# Tuning a nanobody against a Holliday junction resolvase

The target is a Holliday junction resolvase, an enzyme that cuts four-way DNA junctions, from the TACK group of archaea. The sequence may cover just one domain.

Target sequence: MNRQYARGRAYEYKALIKLREEGWLAQRSAASHSPIDIFAGKGAQTVLIQIKSGKARVKEADRQVLREWAQAFNAKAEIWHFQKRKAISVELVFP

Starting nanobody sequence: QVQLVESGGGLVQAGGSLRLSCAASGYTISTAIVGWFRQAPGKEREGVAAMEGASGLALYADSVKGRFTISRDKGKNTVYLQMDSLKPEDTATYYCAASERFLPPGEMEHWGQGTQVTVSS

Predicted starting complex, target first:
Amino acid sequence: MNRQYARGRAYEYKALIKLREEGWLAQRSAASHSPIDIFAGKGAQTVLIQIKSGKARVKEADRQVLREWAQAFNAKAEIWHFQKRKAISVELVFP
Amino acid sequence: QVQLVESGGGLVQAGGSLRLSCAASGYTISTAIVGWFRQAPGKEREGVAAMEGASGLALYADSVKGRFTISRDKGKNTVYLQMDSLKPEDTATYYCAASERFLPPGEMEHWGQGTQVTVSS
């Protein structure tokens, strides 16, 4: 397994734990090659999350898909940036 | 070969309820994103509800939230849309769609032929 891919999977699990500790019903997406890594719901709120590891930037095409799903279905869209030994940085994509 | 077949549409009075069904063949809904879309005459097709097949987490358009419920029966490979408190504005052709990839909502990989829902005053 590619080290970058394996690290990305570890960050997805860390994000799930954090979301669930904060009261979200959260689950990893089963879809392959998806810009949406995690679906999370809490009451009337929904957030669609892409997990990003390292300094890699998210492609504009992927941001657009994330935005369109969030807009179509009344959800927030966020990118959670993980870097080694740094706090999680959350970028708002929609609204 | 993937086929999605909608059923359950019809004519109903405002305030009433309908349940739409989407039977899938050649495709396993539990490993996909599935959804309901609708198109009224002269309007663009819009998303209504979607579900991530593995998790069962549901998404809803603001206009139907609280009134519509998407659900599934994995044993029957079928997705449902329960529509309550129907309004004339819900009148449209309703389409089932599915995709194994998160493409833009209007670009889902597979589409049904549609079922008509008409809500009268």

The site combines a strand surface around the target's Phe39, a helix bearing Trp69 and Phe73, and a loop running from Ser29 to Pro35. Numbering is sequential along each chain, with no antibody scheme applied. All structures and outcomes here are predictions, with no affinity measurements behind them.

Each candidate mutates the baseline, the best nanobody so far, and is compared with it. Positions 30 and 31 of the nanobody lie in CDR1, 50 to 59 in CDR2, and 100 to 108 in CDR3.

## Candidate 1

In CDR3, Phe102 lies against the target's Ala31, Ser34, Pro35, Ile36, Phe39 and Trp69, while Pro105 meets its Glu68 and Trp69. What does Phe102→Ile/Pro105→Gln do?

The pair is predicted to be neutral and is not kept. Ile102 retains all those partners but Pro35, and Gln105 only grazes the helix. An aromatic ring at 102 appears dispensable.

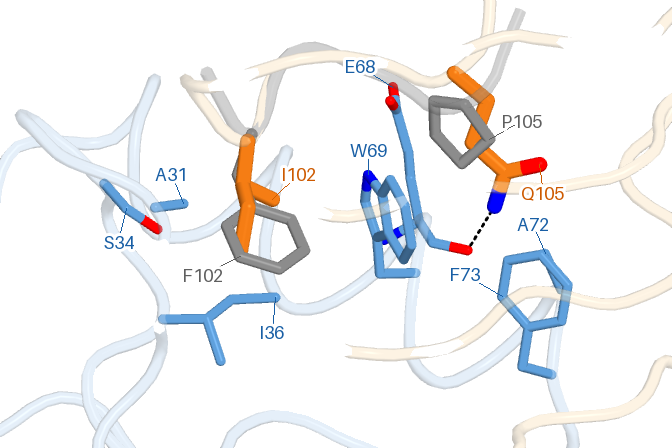
Phe102→Ile/Pro105→Gln near the target's Ile36, Glu68 and Trp69, with old side chains gray, new ones orange and target residues blue. Only one of the repeated predictions is pictured each time, with dashes for its possible hydrogen bonds; the text follows the consensus of the predictions, so the two can differ.

## Candidate 2

Leu59 in CDR2 sits among the target's Phe39, Leu48, Trp69 and Phe73. How does Leu59→Lys fare?

Predicted binding is much weaker, and no reliable complex emerges. The likely cause is the cost of burying a charge among nonpolar side chains.

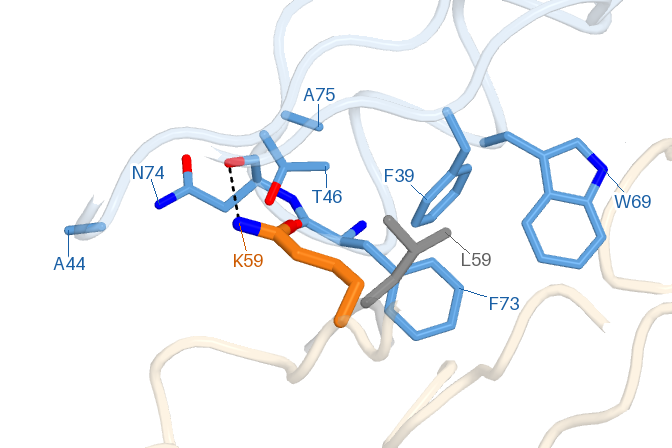
Leu59→Lys beside the target's Phe39, Trp69 and Phe73.

## Candidate 3

Ala54 brushes the target's Ala30, Leu57 rests on its Gln27 and Phe39, and Leu59 occupies the nonpolar patch. What follows from Ala54→Arg/Leu57→Asp/Leu59→Pro?

The candidate badly underperforms in silico, and its placement is uncertain. Aspartate brings charge to a greasy contact and proline may distort the backbone, but no single mutation can be blamed.

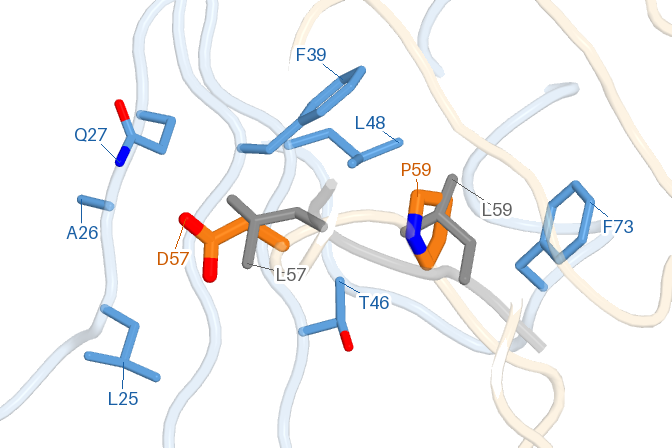
Leu57→Asp/Leu59→Pro near the target's Gln27, Phe39 and Phe73.

## Candidate 4

Leu103 hydrogen-bonds through its backbone to the target's Trp69, a residue Leu59 also touches. What is the effect of Leu59→His/Leu103→Lys?

It is a large predicted loss, with no dependable binding geometry. Polar histidine may suit the nonpolar patch poorly, though Lys103 could contribute.

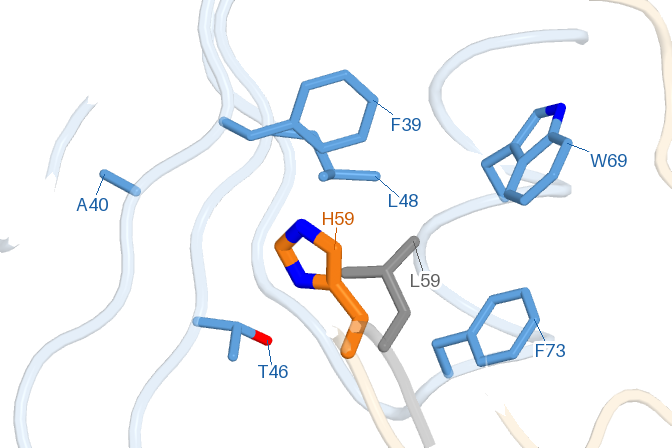
Leu59→His among the target's Phe39, Leu48, Trp69 and Phe73.

## Candidate 5

Leu59 and Leu103 both meet the target's Trp69, and Pro104 leans on its Val65. How does Leu59→Phe/Leu103→Ser/Pro104→Thr compare?

It is predicted to bind more weakly, and the complex cannot be modelled with confidence. Phenylalanine is nonpolar but may be too bulky here, or removing the proline may loosen CDR3.

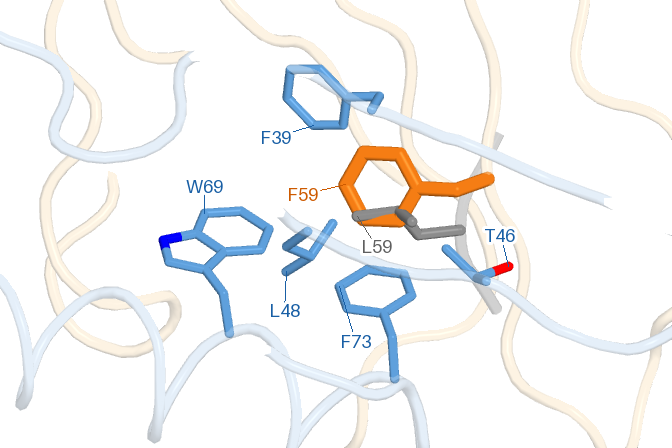
Leu59→Phe beside the target's Phe39, Leu48, Trp69 and Phe73.

## Candidate 6

Phe102 reaches from the target's loop to its Phe39 and Trp69, and Leu103 supplies the backbone bond to Trp69. What happens with Phe102→Met/Leu103→Gly?

Predicted binding is stronger, and this becomes the baseline. Met102 keeps the old partners except Pro35, and Gly103 preserves the bond, which needs no side chain. The nanobody's Arg101 gains contact with the target's His33, while its Ala50 and Leu59 leave Trp69. Added flexibility may let CDR3 settle better, though the credit cannot be divided.

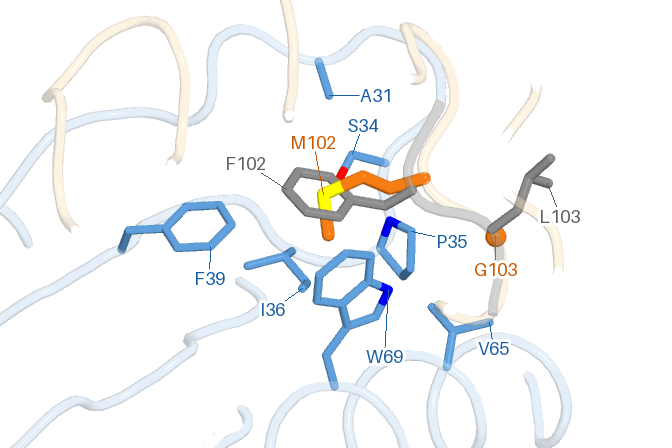
Phe102→Met/Leu103→Gly near the target's Ser34, Ile36, Phe39 and Trp69.

## Candidate 7

Ala50 now touches the target's Phe73, Ala54 its Ala30, and Pro105 its Glu68 and Trp69. Where does Ala50→Tyr/Ala54→Leu/Pro105→Phe lead?

The set is predicted to be strongly deleterious and yields no trustworthy complex. Every mutation enlarges a side chain already touching the target, so crowding is plausible.

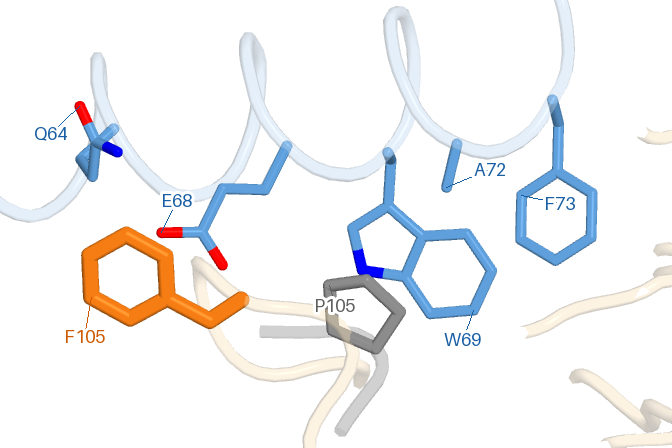
Pro105→Phe, laid onto the baseline's pose, near the target's Glu68, Trp69 and Phe73.

## Candidate 8

In CDR1, Ser30 skims the target's Ala30, and Thr31 its Ala30 and Ala31. Leu59 now meets the target's Phe39, Thr46 and Phe73. What comes of Ser30→Arg/Thr31→Ser/Leu59→Arg?

Predicted binding is far weaker, with no settled orientation. Given the lysine result, charge at 59 is the leading suspect, although the CDR1 mutations are not tested separately.

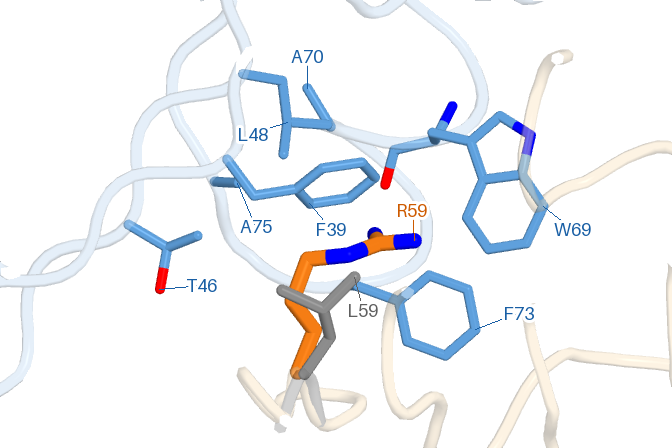
Leu59→Arg, laid onto the baseline's pose, among the target's Phe39, Trp69 and Phe73.

## Candidate 9

Leu57 currently covers the target's Phe39 and Ala40. How does Leu57→Phe change things?

It is predicted to be beneficial and joins the baseline. Phe57 keeps both partners and extends to the target's Gly41 and Thr46. Glycine leaves the strand's backbone exposed, and a flat ring probably covers that surface better than leucine. The nanobody's Leu59 trades Thr46 for Trp69, while its Ala54 eases off Ala30 and its Met102 off Phe39.

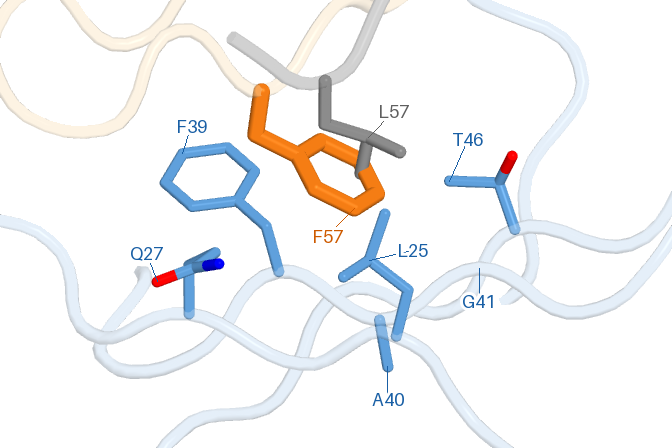
Leu57→Phe over the target's Phe39, Ala40, Gly41 and Thr46.

## Candidate 10

Phe57 spans the target's Phe39, Ala40, Gly41 and Thr46, whereas Glu100 in CDR3 hardly reaches its Ala31 and Ser32. What does Phe57→Ser/Glu100→Gln bring?

A large predicted loss results. Ser57 retains only Phe39, and Gln100 remains peripheral. The nanobody's Glu52 loses its hydrogen bond to the target's Ala30, and Arg101 leaves the target's His33. Uncovering the strand is the likelier cause.

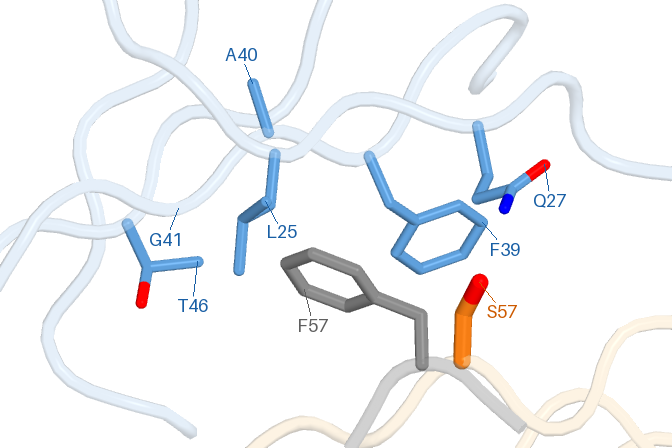
Phe57→Ser near the target's Phe39, Ala40, Gly41 and Thr46.

## Candidate 11

Glu52 in CDR2 bonds to the backbone of the target's Ala30 and touches its Ser29 and Phe39, while Phe57 covers the strand. How does Glu52→Asp/Phe57→Leu perform?

It is predicted to bind much more weakly. Asp52 preserves the bond and both contacts, but Leu57 gives up the target's Gly41 and Thr46. Undoing the earlier gain at 57 probably explains much of the drop.

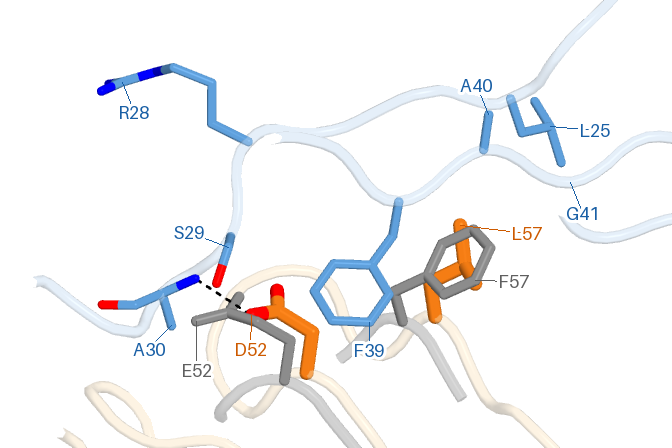
Glu52→Asp/Phe57→Leu near the target's Ser29, Ala30, Phe39 and Ala40.

## Candidate 12

Glu52 holds the target's Ala30 backbone, Phe57 lies across its Phe39 strand, and Arg101 rests on its His33. What about Glu52→Asn/Phe57→Ile/Arg101→Ile?

This combination underperforms heavily in silico. On the target, Asn52 bonds to the Arg28 backbone instead, Ile57 exchanges Gly41 and Thr46 for Leu25 and Ala26, and Ile101 scarcely reaches His33. Any of these shifts could contribute.

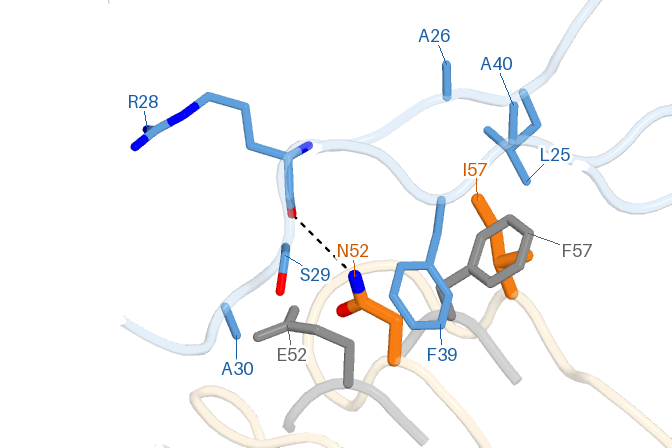
Glu52→Asn/Phe57→Ile near the target's Leu25, Arg28, Ala30 and Phe39.

## Candidate 13

Glu52 and Arg101 meet the target's loop at Ala30 and His33, and Pro105 meets its helix at Glu68 and Trp69. What is the result of Glu52→Asp/Arg101→Tyr/Pro105→Leu?

The candidate outperforms in silico, and all three mutations enter the baseline. Asp52 keeps the Ala30 bond, Tyr101 lies against His33, and Met102 regains the target's Phe39. Leu105 adds contact with the target's Phe73 and a backbone hydrogen bond to Glu68.

Unlike proline, leucine has a backbone NH to donate, which may help, although none of the mutations is isolated. The result also suggests that Asp52 was not the main problem in candidate 11.

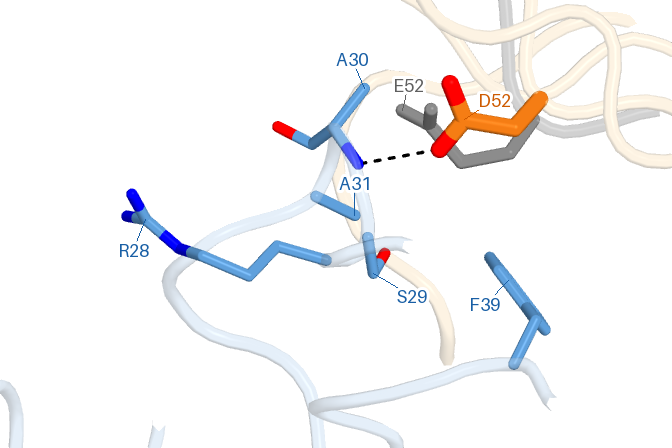
Glu52→Asp beside the target's Ser29, Ala30 and Phe39.

## Candidate 14

Glu100 makes only glancing contact with the target's Ala31. Does Glu100→Trp matter?

Predicted binding is essentially unchanged, so Glu100 stays. Even tryptophan merely skims the target's Ala31, Ser32 and Ser34, suggesting that this position lies outside the working interface.

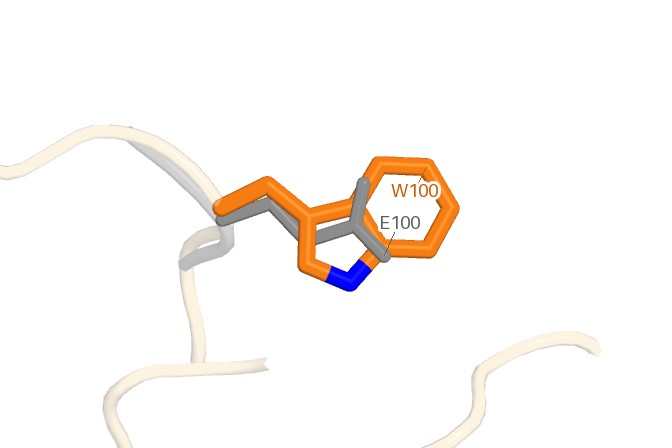
Glu100→Trp, with no target residue close enough to be drawn.

## Candidate 15

Asp52 bonds to the target's Ala30 backbone and presses against Ala30 and Phe39. What does Asp52→Asn do?

It is predicted to be strongly deleterious. Asn52 bonds to the target's Arg28 backbone, as in candidate 12, and Phe57 loses the target's Thr46. The two side chains are nearly the same size, so the carboxylate itself seems important. It probably accepts a hydrogen bond from the Ala30 NH, whereas an amide can also donate and finds another partner.

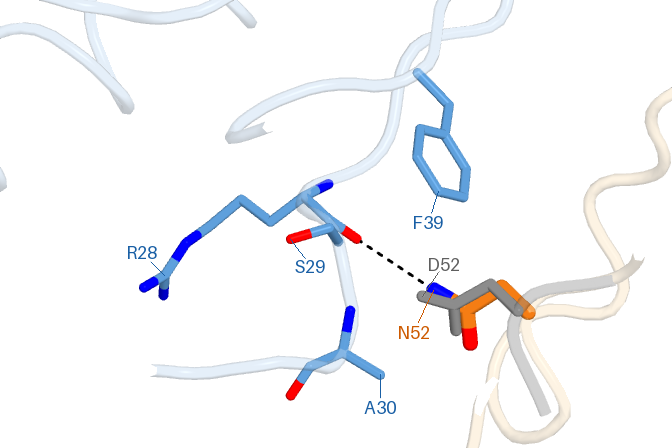
Asp52→Asn near the target's Arg28, Ala30 and Phe39.

## Candidate 16

Met102 nestles among the target's Ala31, Ser34, Ile36, Phe39 and Trp69. How does Met102→Trp fare?

Predicted binding is weaker. Trp102 gains a hydrogen bond to the target's Ser29 but loses Ala31. The nanobody's Ile33 and Leu59 leave the target's Trp69 as Ala50 gains it, and Tyr101 leaves the target's His33. The large ring may displace its neighbours at a cost the new bond cannot repay.

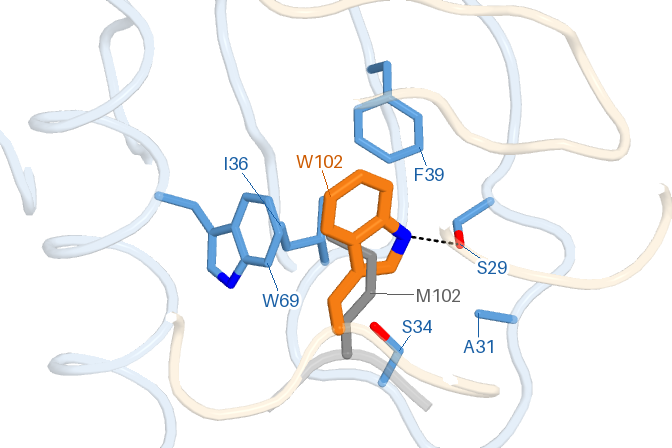
Met102→Trp among the target's Ser29, Ile36, Phe39 and Trp69.

## Candidate 17

Phe57 and Met102 both touch the target's Phe39, with Phe57 also reaching Gly41 and Thr46. What happens when Phe57→Leu/Met102→Phe restores their starting residues?

The candidate is predicted to bind far more weakly. Leu57 meets only the target's Gln27 and Phe39, while Phe102 keeps methionine's partners and adds a backbone bond to the target's Ser34. The contacts point to position 57, though Phe102 may share responsibility.

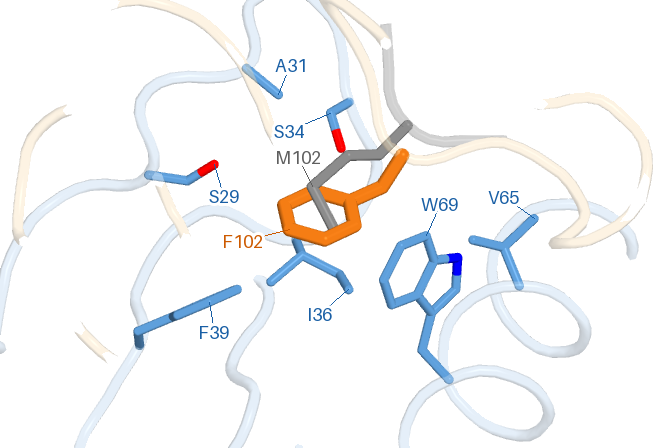
Met102→Phe near the target's Ser34, Ile36, Phe39 and Trp69.

## Candidate 18

Ala50 touches the target's Phe73, Asp52 bonds to its Ala30, and Leu105 lies along its Glu68, Trp69 and Phe73. How does Ala50→Phe/Asp52→His/Leu105→Lys compare?

The predicted loss is large, and no credible complex forms. Removing the carboxylate at 52 could suffice, while bulk at 50 and charge beside the helix's aromatic rings may add to it.

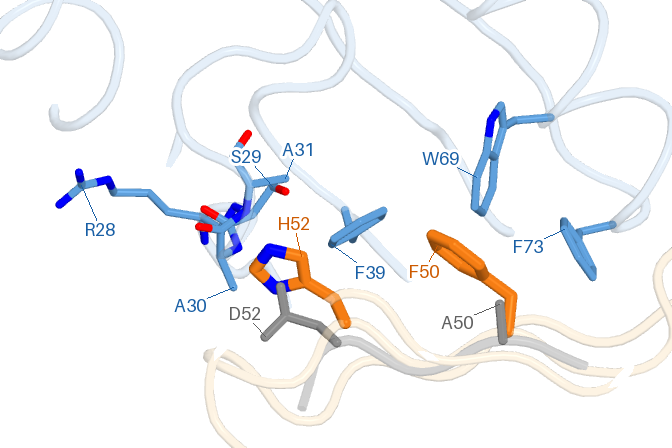
Ala50→Phe/Asp52→His, laid onto the baseline's pose, near the target's Ala30, Phe39 and Phe73.

## Candidate 19

Ala54 grazes the target's Ala30, Phe57 covers its Phe39 strand, and Leu59 meets its Leu48, Trp69 and Phe73. What follows from Ala54→Pro/Phe57→Asp/Leu59→Lys?

Predicted binding is much weaker, with no reliable placement. Both main nonpolar contacts of CDR2 become charged, and Lys59 alone was already very costly in candidate 2. The proline's effect cannot be separated.

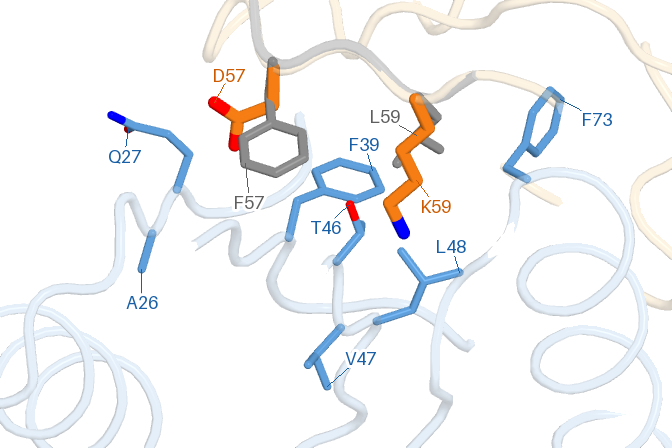
Phe57→Asp/Leu59→Lys, laid onto the baseline's pose, near the target's Phe39, Leu48 and Phe73.

## What the target wants from a binder

The best design is candidate 13, which carries Glu52→Asp/Leu57→Phe/Arg101→Tyr/Phe102→Met/Leu103→Gly/Pro105→Leu. It is predicted to bind far more tightly than the starting nanobody, through a confidently modelled interface.

Final sequence: QVQLVESGGGLVQAGGSLRLSCAASGYTISTAIVGWFRQAPGKEREGVAAMDGASGFALYADSVKGRFTISRDKGKNTVYLQMDSLKPEDTATYYCAASEYMGPLGEMEHWGQGTQVTVSS

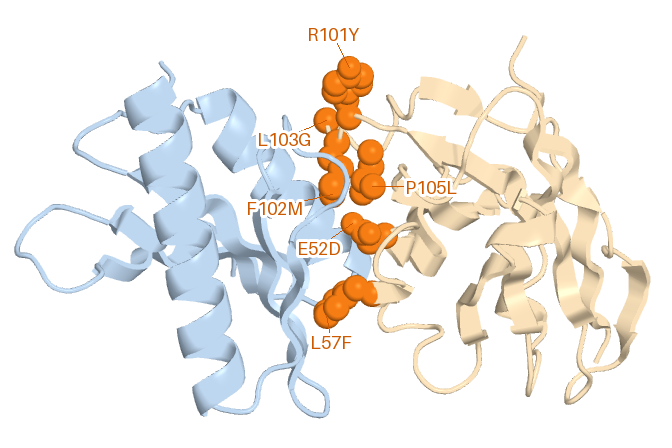
The final complex, with the target pale blue, the nanobody pale orange and side chains that differ from the start as orange spheres.

In CDR2, the predictions favor a carboxylate at 52 for the target's Ala30 backbone, a flat aromatic ring at 57 over its Phe39, Ala40, Gly41 and Thr46, and leucine at 59 against its Leu48, Trp69 and Phe73. These have the clearest support from single mutations.

In CDR3, they favor a medium-sized nonpolar residue such as methionine at 102, backbone bonds from Gly103 and Leu105 to the target's Trp69 and Glu68, and Tyr101 against its His33. These residues arrived in groups, so their individual worth is less certain. The nanobody's Ile33, Pro104 and Met108 complete the nonpolar contact, and its framework residues Asp62 and Lys65 bond to the target's Asn74 and Ala44.

The predictions argue against charge at 59, asparagine at 52, smaller or polar residues at 57 and tryptophan at 102. Aromatic bulk at 50 also looks risky, though it appears only alongside other mutations, and enlarging position 100 offers no predicted gain.